The target is an autophagy-related protein from Blepharisma stoltei.

Target sequence: MMEFKKEMPEFETRRLEANRLLEVHPTKLPIIVEPISSKNNAYGFIQNRFLVPKNYTFHEFIFHLRRRLELDRTDALYVLVSQKHLPALDRNMISVYGEFQDPDGFLYVNYSSEAILG

Starting nanobody, numbered sequentially along the chain: QVQLQESGGGLVQAGGSLRLSCAASGSVSSLELMGWYRQAPGKEREFVAGISSDGTTHYADSVKGRFTISRDNDTVYLQMNSLKPEDTAVYYCAASLFYFPNPSDFGSYWGQGTQVTVSS

Backbone model:
């Protein structure tokens, strides 16, 4: 179970929270960011709950994620949306959210320091 | 759901100091962002300072070097030194469970506000 889903295990509670966030912050999107595996998390813990502007590109979101993880330009970062997709970097986050949001209303993004192995 | 309780406001002469406190309670996961906004009469509410769960601090330019934000779990403090009449405002504690890449717009939960008045 993902760390966020452990903290808020009831689907309906997560759905209501996502709806509330979209109402309170209509220019933002609720994103959950977690390592692919806690055992392979070389980058340490970060806060996994993000609200990002709808008009960010995926590239801009990744830039902020790298800064949050304290990565320099040479550190590898592999990212999957909805556990298996890598959106084009120039897509707006509203488009990514619309295509890949979870039924609970959050967009789930996973990261790794290692190449993603299928 | 999250309740924020502010304290520490009051009247002080220019050049003086005040320390604001805000305690959070309620049934939530750990708060990611806590901080302070202020609103002077007839003005829009503005960001003052924020602190994330990892201790990273952010300040509005108008308060850098004079204000210090700190945090102990779900209690946030604002030490305000070298106060000026233009610092007069209602100060609101704010918090969010979520990280905002631009911290100047993070308020998801709000306190009732505490008045700070700086006399010349």
């Amino acid at each position: 179970m993902m760390e966020f889903k452990k903290e808020m295990p009831e689907f309906e509670t997560r759905r209501l929270e996502a709806n509330r966030l979209l109402e309170v912050h209509p220019t933002k999107l609720p994103i959950i960011v977690e390592p692919i595996s806690s055992k392979n998390n070389a980058y340490g813990f970060i806060q996994n709950r993000f609200l990002v502007p709808k008009n960010y590109t995926f590239h801009e979101f990744i830039f902020h994620l790298r800064r949050r993880l304290e990565l320099d330009r040479t550190d590898a970062l592999y990212v999957l949306v909805s556990q298996k997709h890598l959106p084009a970097l120039d897509r707006n986050m509203i488009s990514v959210y619309g295509e890949f949001q979870d039924p609970d209303g959050f967009l789930y993004v996973n990261y790794s320091s290692e190449a993603i192995l299928g | 759901q999250v309740q924020l309780q502010e304290s520490g406001g009051g009247l002080v002469q220019a050049g003086g100091s005040l320390r604001l406190s805000c305690a959070a309670s309620g049934s939530v996961s750990s708060l990611e962002l806590m901080g302070w906004y202020r609103q002077a009469p007839g003005k829009e509410r503005e960001f003052v300072a924020g602190i994330s769960s990892d201790g990273t601090t952010h300040y509005a330019d108008s308060v850098k070097g004079r204000f210090t934000i700190s945090r102990d779990n779900d209690t946030v403090y604002l030490q305000m030194n070298s106060l000026k009449p233009e610092d007069t405002a209602v100060y609101y504690c704010a918090a969010s469970l979520f990280y905002f890449p631009n911290p100047s717009d993070f308020g998801s939960y709000w306190g009732q506000g505490t008045q700070v008045t700086v006399s010349s």

All structures and binding changes described here are computed predictions, not measurements.

The first mutant, S108D, alters a serine in the binder's CDR3 that hydrogen-bonds to target His25. With this swap, predicted binding improves. The aspartate keeps the hydrogen bond, lies against His25 and adds a salt bridge to target Arg20, which probably explains the gain. This mutant becomes the template, the best design so far, against which new swaps are compared.

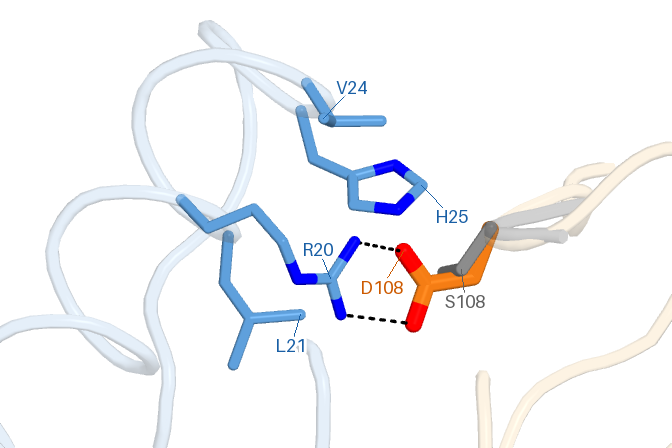
S108D near target Arg20 and His25, with the old side chain gray, the new one orange and target residues blue. Throughout, dashed lines are the polar contacts of just the one model drawn; some don't hold up in repeat predictions, and the text doesn't count them.

S29F+L97S changes binder Ser29 in CDR1, which grazes target Glu7 and Arg49, and Leu97 in CDR3, whose backbone hydrogen-bonds to Arg49. This variant should bind far more tightly than the template, according to the prediction, and replaces it. Phe29 rests against target Phe4, Glu7, Met8 and Arg49, while Ser97 preserves the backbone bond. Covering this partly nonpolar patch is a plausible source of the gain, although the two swaps are not separated.

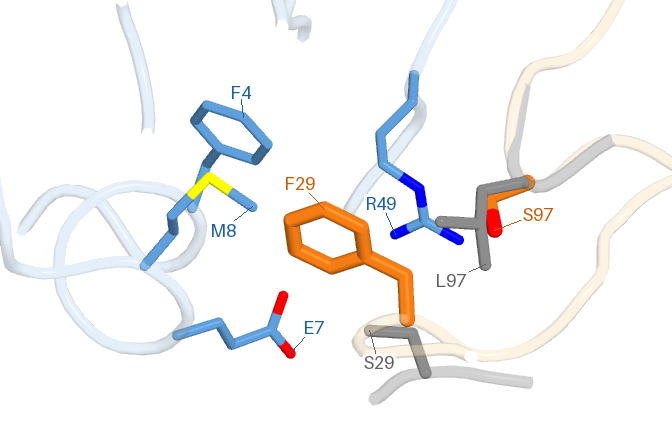
S29F+L97S with target Phe4, Glu7, Met8 and Arg49.

E32N+G107A replaces binder Glu32 in CDR1, salt-bridged to target Arg68, and Gly107 in CDR3, which only brushes target His25. The prediction flags a possible affinity loss, and the template stays. Asn32 contacts target Gln47 without the salt bridge, Ala107 remains marginal, and binder Asp54 is no longer near the like charge of target Glu70. Either swap could be responsible.

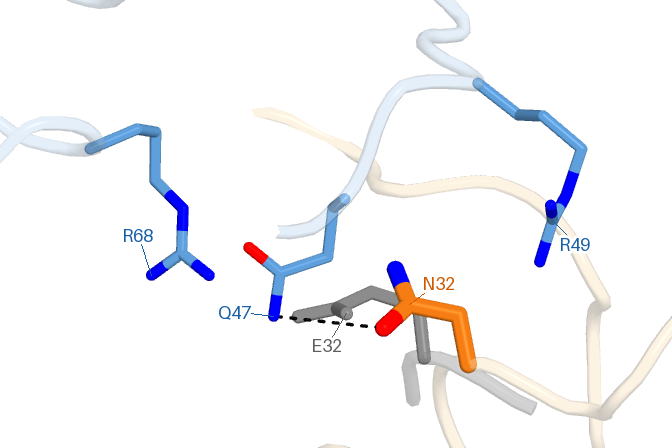
E32N with target Gln47, Arg49 and Arg68.

F29Y+G107E alters binder Phe29, on the patch around target Phe4, and Gly107 beside target His25. With this pair, modelled binding weakens sharply. Tyr29 keeps the ring's contacts except that with target Glu7, and Glu107 only skims target Val24 and His25. These modest differences do not explain so large a drop.

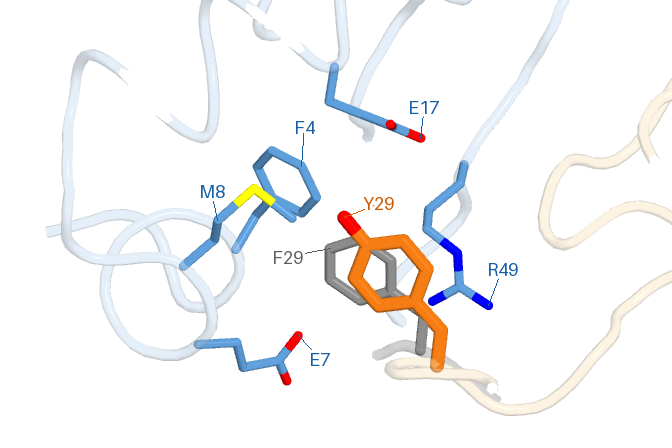
F29Y with target Phe4, Glu7, Met8, Glu17 and Arg49.

G107A alone adds a methyl group where the binder's glycine brushes target His25. The variant is expected to bind much less tightly than the template. Its contacts are essentially unchanged, so the loop may need a backbone shape or close turn that only glycine allows. Losing Gly107 could therefore account for both preceding results, and neither E32N nor F29Y is shown to be harmful.

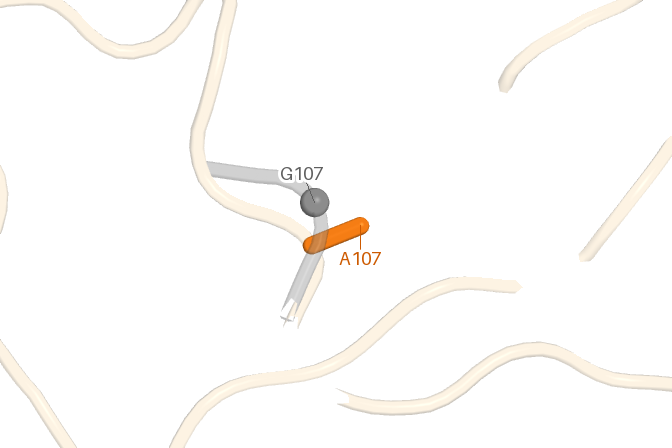
G107A, with no target residue close enough to be drawn.

F29H+D108L replaces binder Phe29, against the target's Phe4 patch, and Asp108, which engages target Arg20 and His25. A loss of affinity is predicted. His29 hydrogen-bonds to target Glu7 but leaves Met8. Leu108 trades the salt bridge for a backbone bond to Arg20 and contacts with target Leu21, Val24, His25 and Leu51. Binder Phe98 also reaches target Ile32, and Gly107 bonds to His25. These additions apparently fail to repay what the phenyl ring, the charge or both provide.

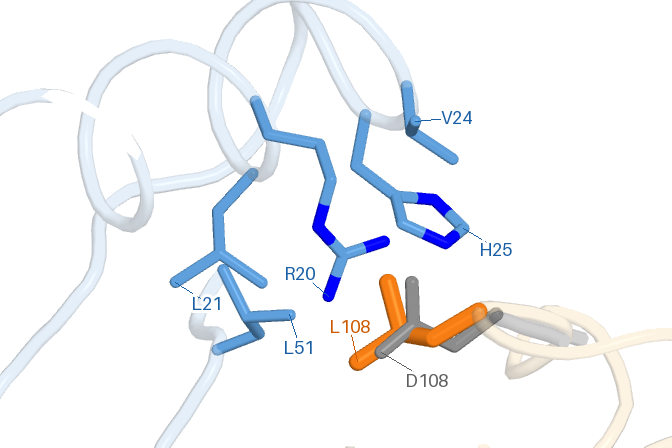
D108L with target Arg20, Leu21, Val24, His25 and Leu51.

S53R+D108G changes binder Ser53 in CDR2, which has no stable target contact, and Asp108, the partner of target Arg20 and His25. With these swaps, computed binding falls steeply. Arg53 reaches target Gln47 and the Gly107 backbone bonds to His25, but Gly108 retains only glancing contacts. The missing salt bridge is a likely contributor, though the arginine may also carry a cost.

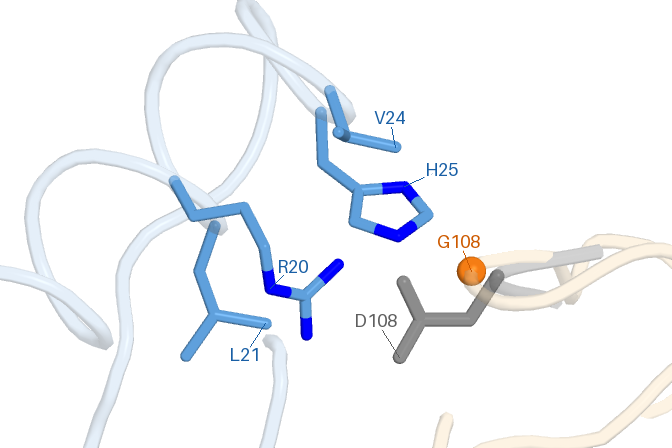
D108G with target Arg20, Leu21, Val24 and His25.

F29S+S97D removes the binder's ring from the target's Phe4 patch and alters Ser97, backbone-bonded to target Arg49. The modelled variant binds far less tightly than the template. Ser29 makes no lasting contact, and Asp97 loses the backbone bond and sits near target Glu17. Binder Ser30 also releases Arg49, and Tyr109 releases target Arg20. Both an uncovered patch and repulsion between the acids could contribute.

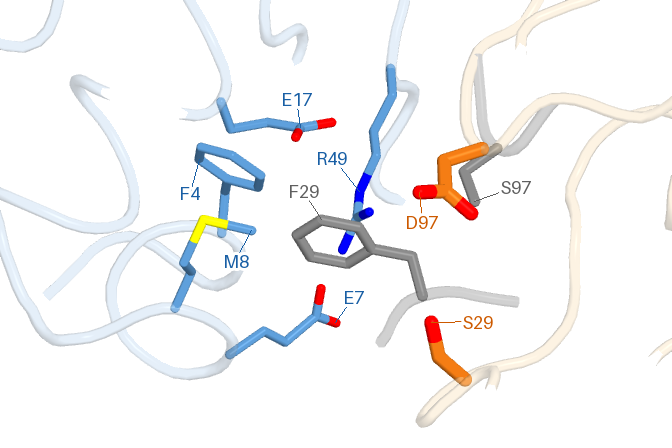
F29S+S97D with target Phe4, Glu7, Met8, Glu17 and Arg49.

V28I enlarges a valine in the binder's CDR1 that lightly touches target Glu7 and Met8. The prediction suggests little or no change in affinity. Ile28 settles against Met8, but this peripheral contact seems to add little, and the template is kept.

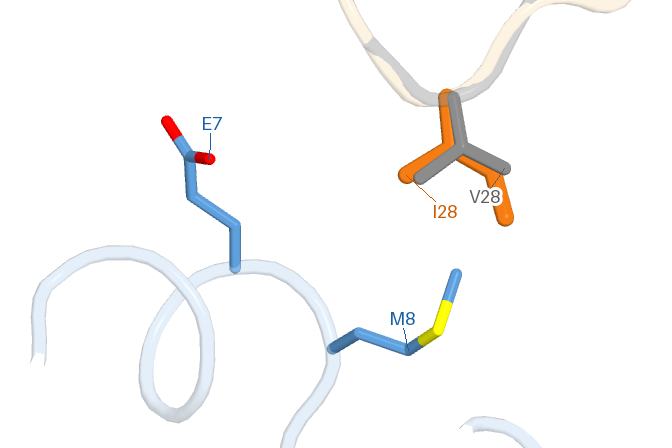
V28I with target Glu7 and Met8.

V28I+L33I pairs that swap at the edge of target Glu7 and Met8 with one at binder Leu33, a CDR1 residue without steady target contact. With both, predicted binding improves, and the mutant becomes the template. Neither isoleucine holds a contact with the target, though binder Asp54 is no longer close to target Glu70. Since V28I alone is neutral, the gain points to L33I or the combination, perhaps through loop positioning that eases this repulsion.

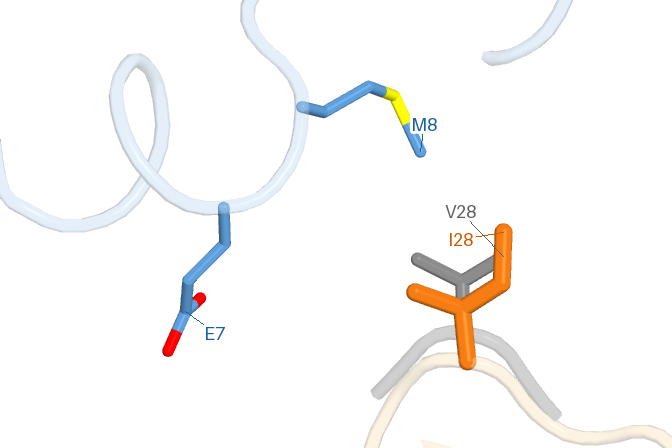
V28I with target Glu7 and Met8, in the V28I+L33I mutant.

F29S+D108G removes both the binder's ring at the target's Phe4 patch and its carboxylate at target Arg20 and His25. This variant is expected to bind much more weakly than the template. Ser29 just grazes target Arg49, while the Gly108 and Gly107 backbones bond to Arg20 and His25, respectively. Binder Ser30 and Ser97 lose their bonds to Arg49, and Pro101 leaves target Pro53, suggesting that the grip loosens beyond the two mutated sites.

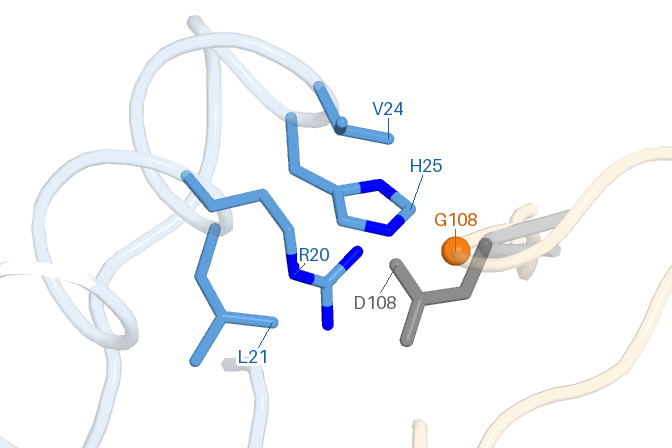
D108G with target Arg20, Leu21, Val24 and His25, in the F29S+D108G mutant.

Y99I replaces a tyrosine in the binder's CDR3 that pairs, backbone to backbone, with target strand residues Arg49 and Leu51 and leans on Phe50 and Arg68. The prediction flags a possible affinity loss. Ile99 keeps all these partners and adds target Gln47, so the contacts alone give no explanation. A flat aromatic ring may fit against Phe50 and Arg68 better than a branched side chain does.

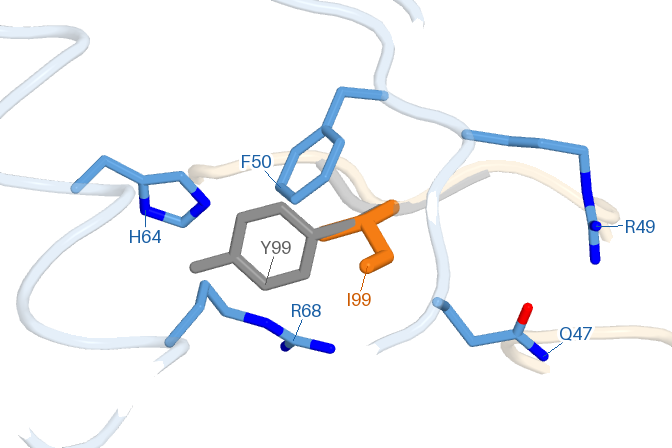
Y99I with target Gln47, Arg49, Phe50, His64 and Arg68.

E32D+Y99T shortens binder Glu32, which meets target Gln47 and Arg68, and replaces Tyr99 on the target strand. With this pair, modelled binding weakens. Asp32 keeps both contacts, including the salt bridge. Thr99 retains the tyrosine's partners and hydrogen-bonds to Gln47, while binder Pro101 loses target Val52. The result again fits a preference for the ring, although E32D may share the cost.

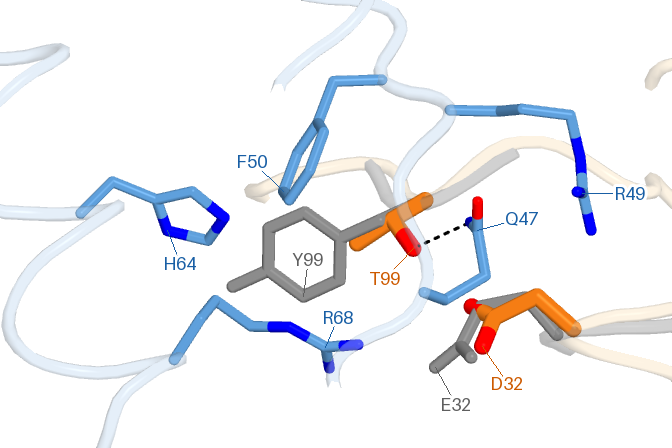
E32D+Y99T with target Gln47, Arg49, Phe50, His64 and Arg68.

F98T+F100W changes two rings in the binder's CDR3: Phe98 lies among target Leu21, Arg49, Phe50, Leu51 and Phe106, and Phe100 against His25, Lys28 and Leu51. The variant is predicted to bind far less tightly than the template. It cannot be placed reliably on the target, so its contacts are unknown. Threonine may underfill one hydrophobic site, or tryptophan may crowd the other.

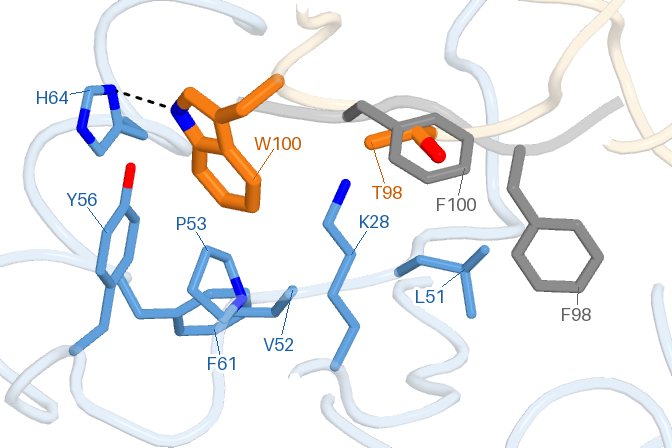
F98T+F100W with target Lys28, Leu51, Val52, Pro53, Tyr56, Phe61 and His64.

F100A+G107I alters binder Phe100, against target His25, Lys28 and Leu51, and Gly107 at the fringe of His25. A large affinity loss is predicted, again without a trustworthy bound arrangement. Removing the ring probably sacrifices packing, but replacing the glycine could be enough by itself.

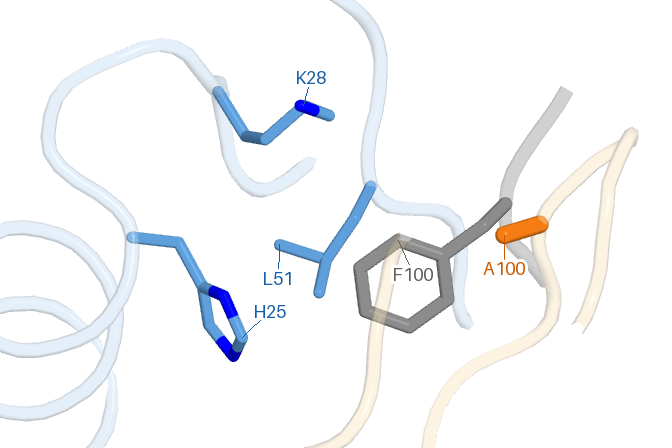
F100A with target His25, Lys28 and Leu51.

D105E+G107Y lengthens Asp105 in the binder's CDR3, salt-bridged to target Lys28, and replaces Gly107 beside target His25. With these swaps, computed binding weakens greatly. Glu105 keeps the salt bridge, and Tyr107 hardly meets His25. Binder Asp54 pairs with target Arg68 but again approaches Glu70, and Pro101 loses target Val52. The glycine's removal is the likelier cause, given G107A.

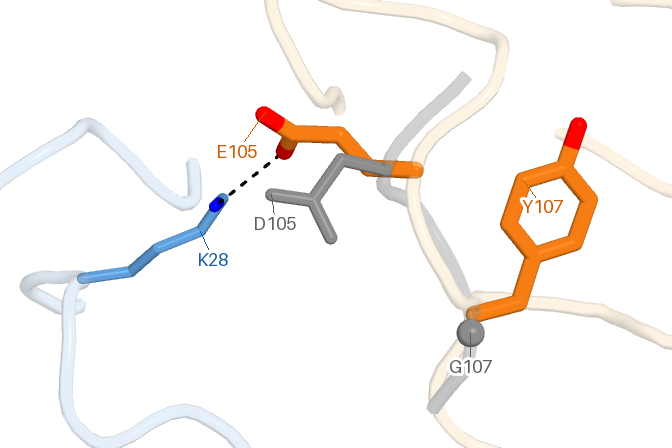
D105E+G107Y with target Lys28.

The best design overall carries V28I+S29F+L33I+L97S+S108D. It has a confidently modelled interface and is predicted to bind far better than the starting nanobody.

Final sequence: QVQLQESGGGLVQAGGSLRLSCAASGSIFSLEIMGWYRQAPGKEREFVAGISSDGTTHYADSVKGRFTISRDNDTVYLQMNSLKPEDTAVYYCAASSFYFPNPSDFGDYWGQGTQVTVSS

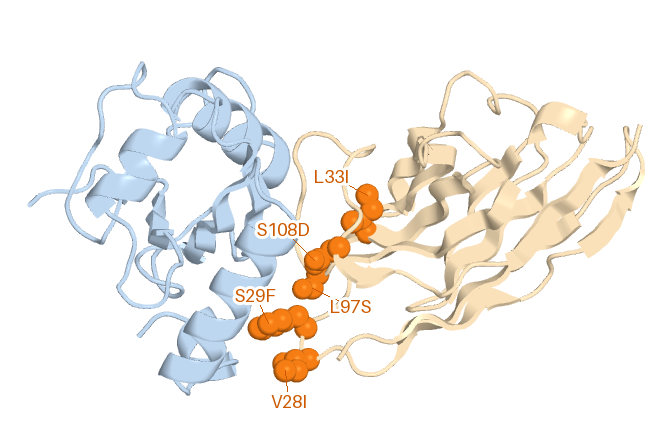
The final complex, with the target pale blue, the binder pale orange and the side chains that differ from the start as orange spheres.

The predictions favor a binder whose CDR3 pairs with the target strand at Arg49 and Leu51 and sets rings around it. Binder Phe98 and Phe100 flank target Leu51, Tyr99 lies on Phe50 and Arg68, and Pro101 covers Val52, Pro53, Tyr56 and His64. In CDR1, the favored designs place Phe29 on the target's Phe4 and Met8 patch, accompanied by Ser97 in CDR3 and, in the best design, isoleucines at 28 and 33. Acidic binder residues meet the target's basic ones: Asp108 with Arg20, Asp105 with Lys28 and Glu32 with Arg68. Of these, only Asp108 has support from a single swap.

The predictions most clearly disfavor replacing binder Gly107, despite its scant contact, or exchanging Tyr99 for a smaller branched residue. On the weaker evidence of paired swaps, they also argue against changing Phe29, Phe98 or Phe100, removing the charge at 108, or placing an acid at 97 near target Glu17.